# Editing a nanobody against LolA

The target was the outer membrane lipoprotein carrier protein LolA from Verrucomicrobiota, possibly just one domain of it. The binding site combined helices, strands and loops, with aromatic, aliphatic and charged side chains on offer.

Target sequence: MKPATAILVLTLLAAALTSRAEDAPGMADFLKEVTAACKRQDVARLEGLQYEAGAAPQMRKTNTAQWAYIFSGSYPEAGWHFDTVKFTPLEDLAKPIPDLQMAPAGSEEARQATKRANDARKDVLDSVTKPQSLKGKLYEYNLKVIGFVAIMFAKDKEQSGMMFPVGLDPEGRLRFAMLRSVEKENSPRP

Starting nanobody (VHH): QVQLQESGGGLVQPGGSLRLSCAASGDTFGINLVGWYRQAPGHQRELVAVKNSFGITTYTESVKGRFTISRDNARKMVYLQMNSLKPEDTAVYYCNAQRYFFRDGRNYAYEYWGQGTQVTVSS

Both chains are numbered sequentially, without an antibody numbering scheme. Every structure and binding effect described here was predicted by computer, not measured. Each mutant was built from and compared with the baseline, the best design up to that point.

## Mutant 1

Gly55→Met + Asn96→Gln + Arg99→Thr + Tyr108→Leu was predicted to destabilize the complex. Binder Arg99 had formed a salt bridge with target Glu158, which threonine cannot supply, and binder Tyr108 had rested on target Gln101. The other two positions had only grazed LolA. The mutant could not be placed reliably, so its new contacts were unknown.

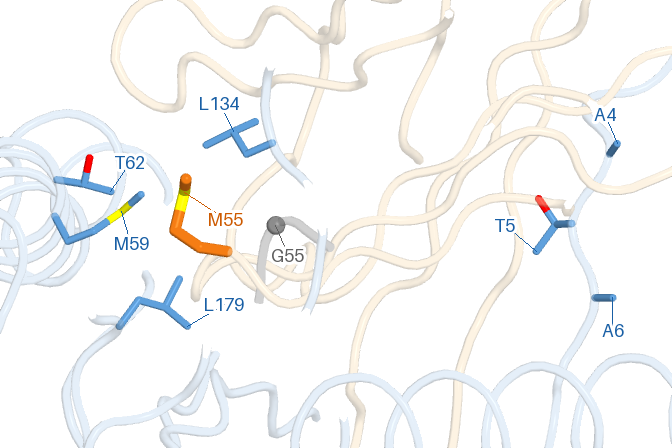
Gly55→Met near target Ala4, Thr5 and Leu134, with the old side chain gray, the new one orange and target residues blue, as in all close-ups. Each close-up shows one of several predicted models, with close polar atoms joined by dashes; the text goes by what most predictions agree on, which may be fewer bonds.

## Mutant 2

Phe29→Val + Ser53→Arg + Phe54→Gly + Arg103→Gln gave a large predicted loss. Binder Phe29 in CDR1 had nestled among target Tyr75, Trp80, Phe153 and Met162, while Phe54 in CDR2 had covered target Val124, Val128, Phe148 and Pro165. Removing both rings, along with binder Arg103's salt bridge to target Glu158, probably cost several anchors at once. No dependable pose emerged.

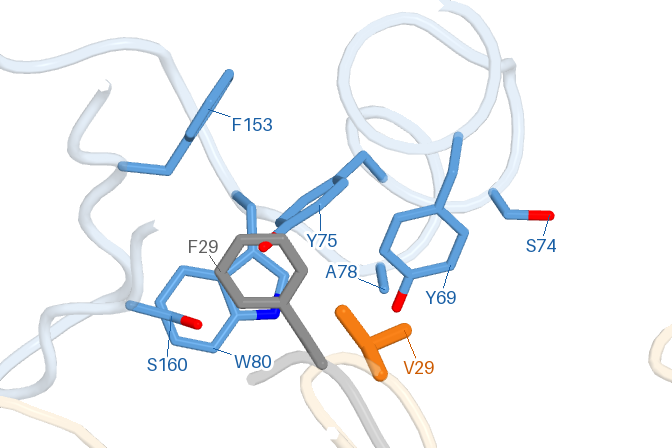
Phe29→Val beside target Tyr75, Trp80 and Phe153.

## Mutant 3

With Asn32→Ser + Ser53→Ala + Ile56→Ser + Asp104→Phe, predicted binding was weaker. In CDR2, Ser53 had touched target Val9, and Ile56 had leaned on target Ser127 and Gln132; the other two sites were marginal. Shrinking Ile56 may have cost packing, but the uncertain pose left the cause open.

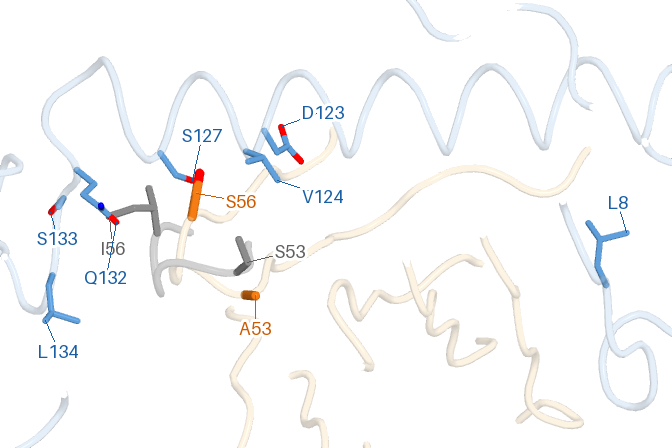
Ile56→Ser and Ser53→Ala near target Leu8, Ser127 and Gln132.

## Mutant 4

The calculation disfavored Phe29→Ile + Ser53→Val + Thr58→Tyr + Gln98→Ile. Binder Thr58 and Gln98 had made little contact, so Phe29 was the natural suspect: branched isoleucine is hydrophobic but lacks a flat face for the target's aromatic cluster. With four edits and no trustworthy pose, that remained an inference.

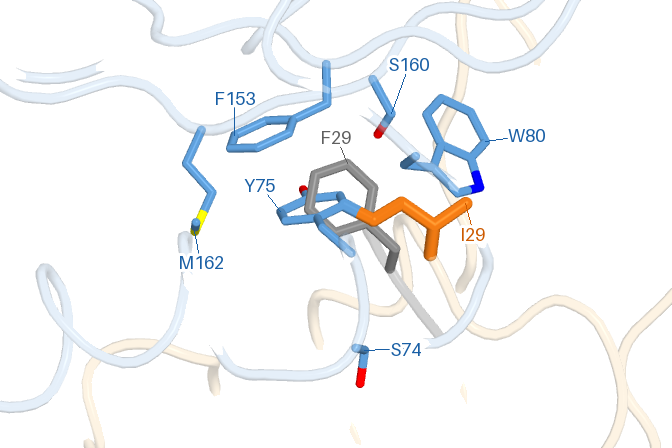
Phe29→Ile among target Tyr75, Trp80, Phe153 and Met162.

## Mutant 5

Leu33→Asp alone produced a predicted loss. This CDR1 leucine had sat against Ala120 on a target helix. The new geometry was unresolved, but a carboxylate facing a methyl group would likely give up water without gaining a polar partner.

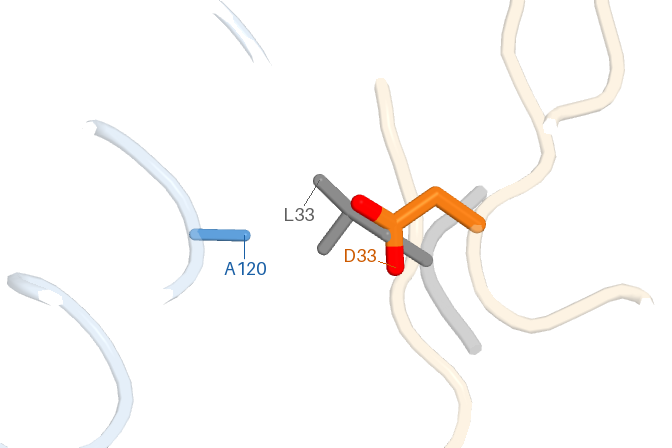
Leu33→Asp next to target Ala120.

## Mutant 6

Phe54→Gly was predicted to destabilize the complex, and the mutant found no convincing pose. This isolated one edit from mutant 2 and showed that the CDR2 phenylalanine mattered by itself. Glycine presumably left the hydrophobic patch around target Val124, Phe148 and Pro165 uncovered and made the loop more flexible.

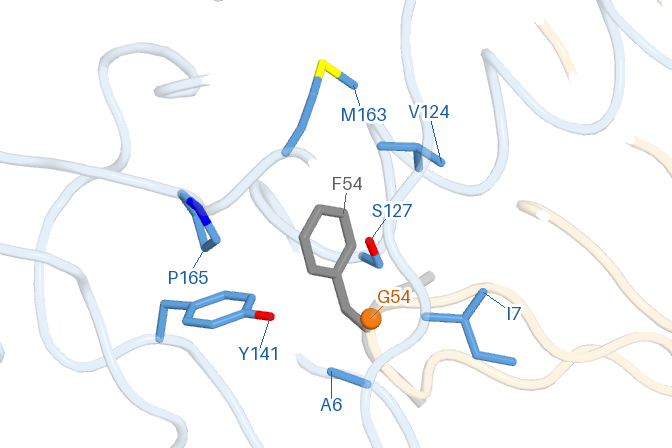
Phe54→Gly laid onto the baseline pose, near target Val124, Met163 and Pro165.

## Mutant 7

For Asp27→Asn, predicted binding was much weaker. Asp27 in CDR1 had made a hydrogen bond to target Trp80 and a salt bridge with target Lys155. Asparagine has nearly the same shape but no charge, which pointed to the carboxylate as the important feature, although the mutant's pose was unreliable.

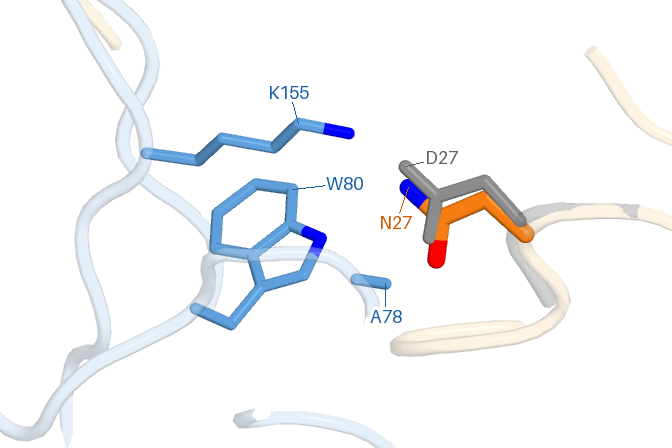
Asp27→Asn laid onto the baseline pose, beside target Trp80 and Lys155.

## Mutant 8

Arg99→Ile + Tyr100→Trp + Phe101→Gln + Arg106→Ser was disfavored by the calculation. In CDR3, Arg99 and Phe101 had both engaged target Glu158, Tyr100 had packed against target Leu12 and Ala117, and Arg106 had touched target Gln101. Losing a salt bridge while enlarging a packed ring could have unsettled the loop, but there was no firm pose to check.

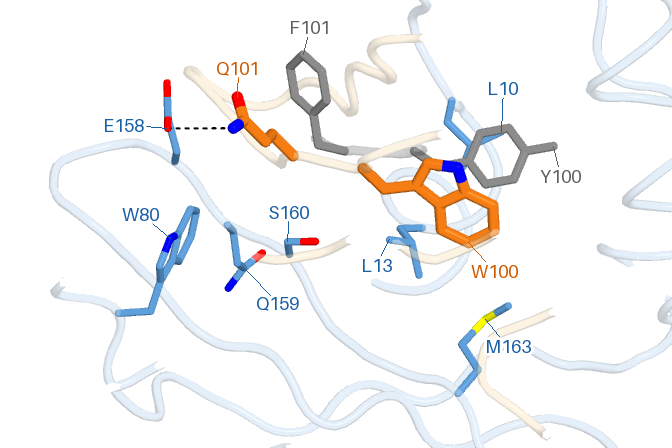
Tyr100→Trp and Phe101→Gln near target Leu13, Glu158 and Ser160.

## Mutant 9

Ala109→Met was predicted to stabilize the complex and became the baseline. This CDR3 alanine had reached only target Leu100. Methionine kept that contact, added target Met102 and Ala113, and formed a backbone hydrogen bond with target Gln101. Its long, flexible side chain apparently filled nonpolar space that a methyl group had left empty.

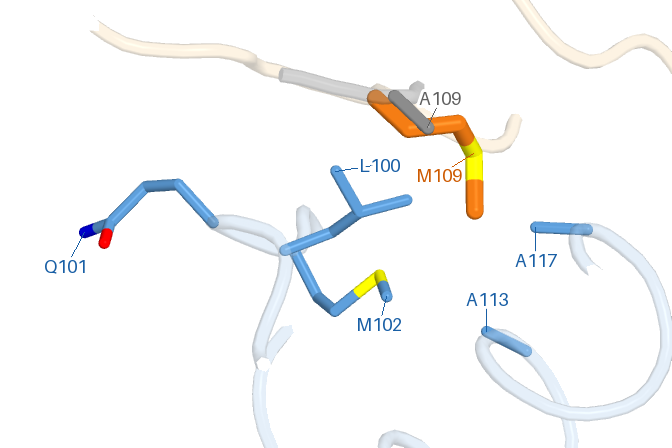
Ala109→Met among target Leu100, Gln101, Met102 and Ala113.

## Mutant 10

Ile56→Thr + Tyr100→His + Tyr110→Leu + Glu111→Asp brought a large predicted loss. Binder Thr56 gained a hydrogen bond to target Gln132, and Asp111 kept the salt bridge to target Arg116, but the pose shifted. Binder His100 moved from target Leu12 to Thr11, and Leu110 scarcely reached LolA. Binder positions 109 and 111 lost their backbone bonds to target Gln101 and Ala103, suggesting that CDR3 had slipped.

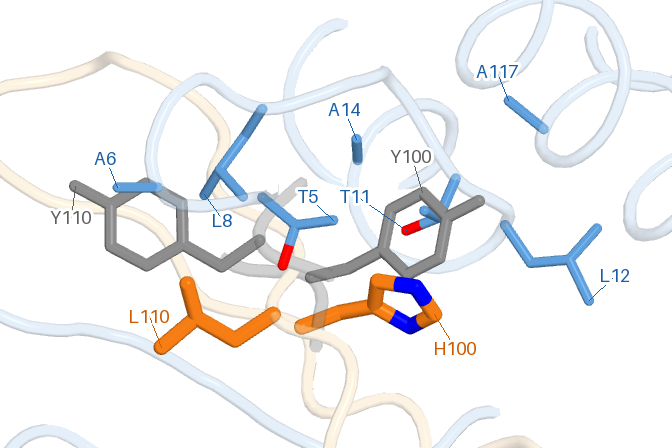
Tyr100→His and Tyr110→Leu near target Thr5, Ala6, Thr11 and Leu12.

## Mutant 11

Tyr108→Phe made predicted binding weaker. The pose shifted, and this CDR3 residue left target Gln101 to pack on target Leu8 and pair its backbone with Val9. Binder Met109 meanwhile lost target Met102. The contacts did not explain why removing one hydroxyl caused this rearrangement.

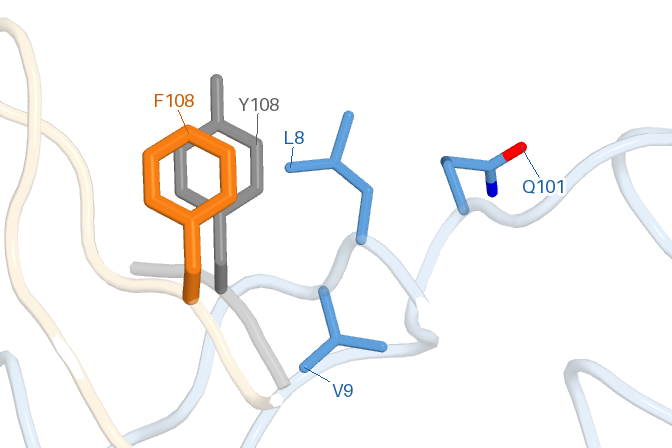
Tyr108→Phe with target Leu8, Val9 and Gln101.

## Mutant 12

Phe29→Val + Ser53→Arg + Tyr100→Phe + Tyr108→Arg was strongly disfavored by the calculation and yielded no credible pose. Binder Tyr100 and Tyr108 had rested on target Leu12 and Gln101. The first two edits had also appeared in mutant 2, another large predicted loss. Emptying the aromatic cluster or forcing arginine against target Val9 might explain both, but neither edit was tested alone.

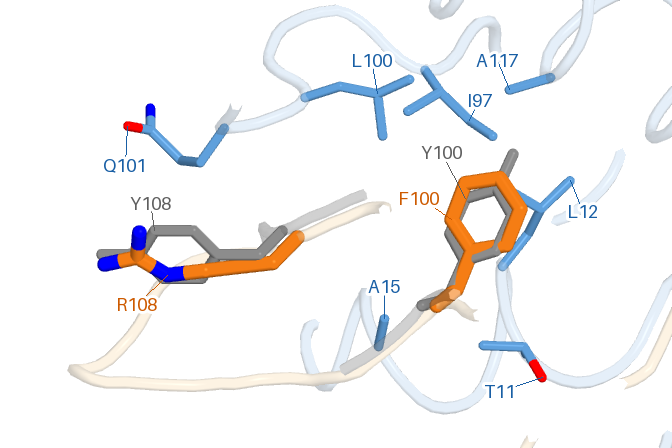
Tyr100→Phe and Tyr108→Arg near target Leu12, Leu100 and Gln101.

## Mutant 13

Gly30→Phe + Phe102→Leu + Arg106→Lys + Tyr110→Arg gave a predicted gain, and all four edits were carried forward. Where glycine had only brushed target Ser160, binder Phe30 packed against target Trp80, Phe153, Ser160 and Gly161. Binder Leu102 packed less widely than phenylalanine but kept the backbone bond to target Gln159, and position 106 had no stable contact before or after.

The pose shifted, with binder Arg110 forming a salt bridge to target Glu158 as Arg99 lost its own. A second CDR1 ring in the aromatic cluster was a plausible contributor, though it was not isolated.

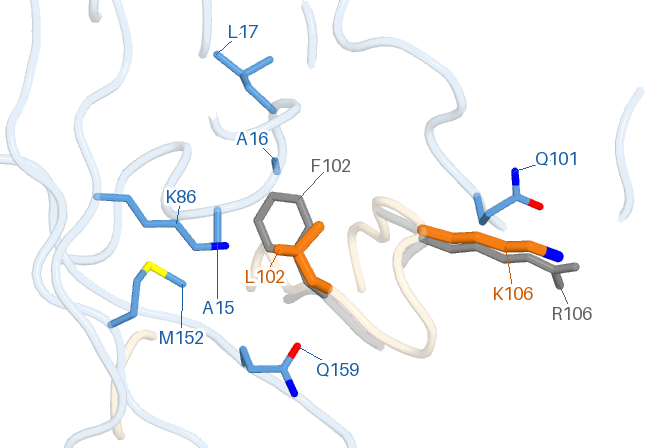
Phe102→Leu and Arg106→Lys near target Ala15, Gln101 and Gln159.

## Mutant 14

With Ile56→Tyr + Phe101→Thr + Asn107→Glu + Arg110→Tyr, predicted binding was stronger, and this mutant became the baseline. Binder Tyr56 extended isoleucine's contacts to target Asp123 and Asp126, while Thr101 still touched target Glu158. The restored binder Tyr110 gave up the Glu158 salt bridge and settled on target Ala6.

As the pose shifted, binder position 107 left target Ile97, Leu100 and Gln101 for the target's N-terminal segment. There Glu107 paired its backbone with Val9 and hydrogen-bonded to the backbone of Thr11 through Ala14. A carboxylate can accept bonds from several backbone NH groups, which may explain how an acid suited this hydrophobic stretch.

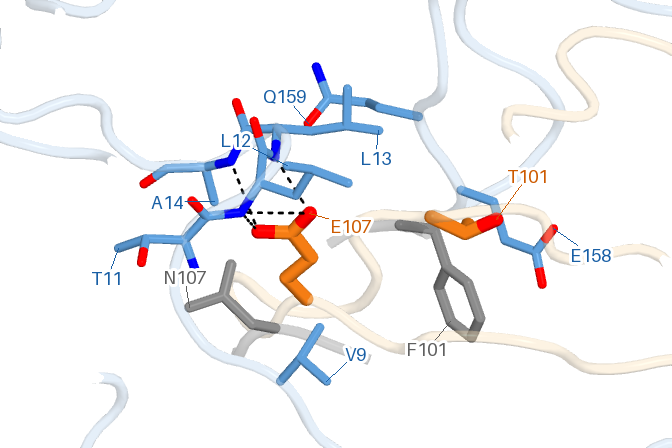
Asn107→Glu and Phe101→Thr with target Val9, Thr11 to Ala14, and Glu158.

## Mutant 15

Phe30→Gly + Leu102→Phe + Lys106→Arg + Glu107→Tyr was predicted to destabilize the complex. The first three edits restored starting residues. Binder Gly30 gave up its packing, though Phe29 picked up target Phe153 and Ser160. Binder Phe102 kept the backbone bond to target Gln159, and Arg106 lost lysine's contact with target Leu8. Of Glu107's hydrogen bonds, Tyr107 retained only the one to target Leu13. Positions 30 and 107 were the likeliest causes.

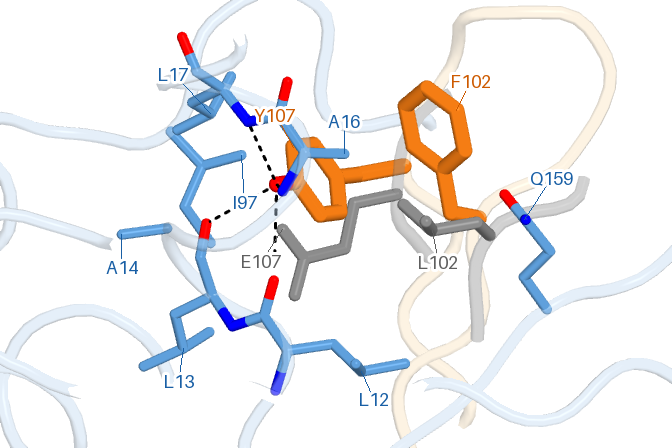
Glu107→Tyr and Leu102→Phe near target Leu13, Leu17 and Gln159.

## Mutant 16

A large predicted loss followed Thr28→Tyr + Phe54→Trp + Tyr56→Glu + Tyr112→Trp. Binder Tyr28 gained a backbone hydrogen bond to target Tyr69, but the pose shifted and CDR2 largely let go. Trp54 touched only target Met163, Glu56 held no lasting contact, and binder Asn52 and Thr58 lost their hydrogen bonds to target Ser127 and Asp123. Binder Trp112 also left target Ala4. Tryptophan may have been too bulky at 54, and target Asp123 and Asp126 probably repelled Glu56.

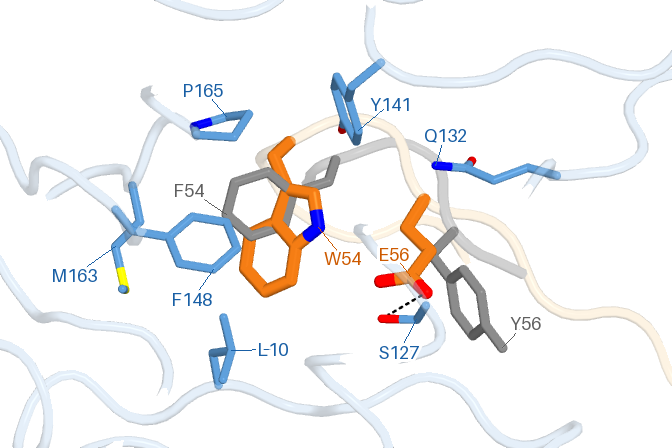
Phe54→Trp and Tyr56→Glu near target Ser127, Phe148, Met163 and Pro165.

## Mutant 17

Phe29→Tyr left predicted binding essentially unchanged, so the baseline was kept. The binder's ring still packed against target Ser74, Tyr75, Ala78 and Trp80 and added a hydrogen bond to Ser74. That bond may have been offset elsewhere, as binder Met109 and Gln115 lost contact with target Val9 and Met1.

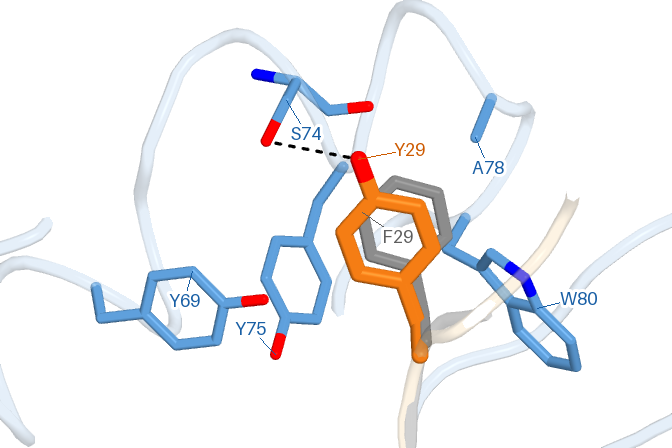
Phe29→Tyr beside target Ser74, Tyr75, Ala78 and Trp80.

## The final design and what the target wants

Mutant 14 was the best design overall, with a confidently modelled interface and much stronger predicted binding than the start. It carried Gly30→Phe + Ile56→Tyr + Phe101→Thr + Phe102→Leu + Arg106→Lys + Asn107→Glu + Ala109→Met.

Final sequence: QVQLQESGGGLVQPGGSLRLSCAASGDTFFINLVGWYRQAPGHQRELVAVKNSFGYTTYTESVKGRFTISRDNARKMVYLQMNSLKPEDTAVYYCNAQRYTLRDGKEYMYEYWGQGTQVTVSS

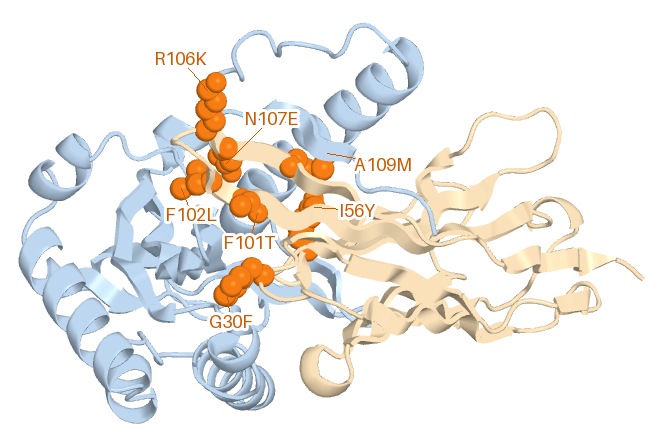
The final complex, with the target pale blue, the binder pale orange and side chains that differ from the start as orange spheres.

In CDR1, the predictions favored an acid at 27 for target Trp80 and Lys155, and aromatic rings at 29 and 30 for the cluster around target Tyr75, Trp80 and Phe153. Phenylalanine and tyrosine served about equally at 29. In CDR2, they favored phenylalanine at 54 on the hydrophobic patch, with tyrosine at 56 lying along the helix bearing target Asp123 and Ser127.

In CDR3, the favored design ran alongside the target's N-terminal segment, making backbone hydrogen bonds from binder positions 107, 109 and 111. Glutamate at 107 gripped the target backbone, and methionine at 109 supplied nonpolar packing. Binder Arg103 and Glu111 paired with target Glu158 and Arg116.

Single edits argued against neutralizing binder Asp27, putting aspartate at 33, removing the ring at 54 or dropping the hydroxyl of Tyr108. Smaller aliphatic residues at 29, tryptophan at 54 and an acid at 56 also looked worth avoiding, although that advice, like the case for Phe30, Tyr56 and Glu107, rested on mutants with several edits.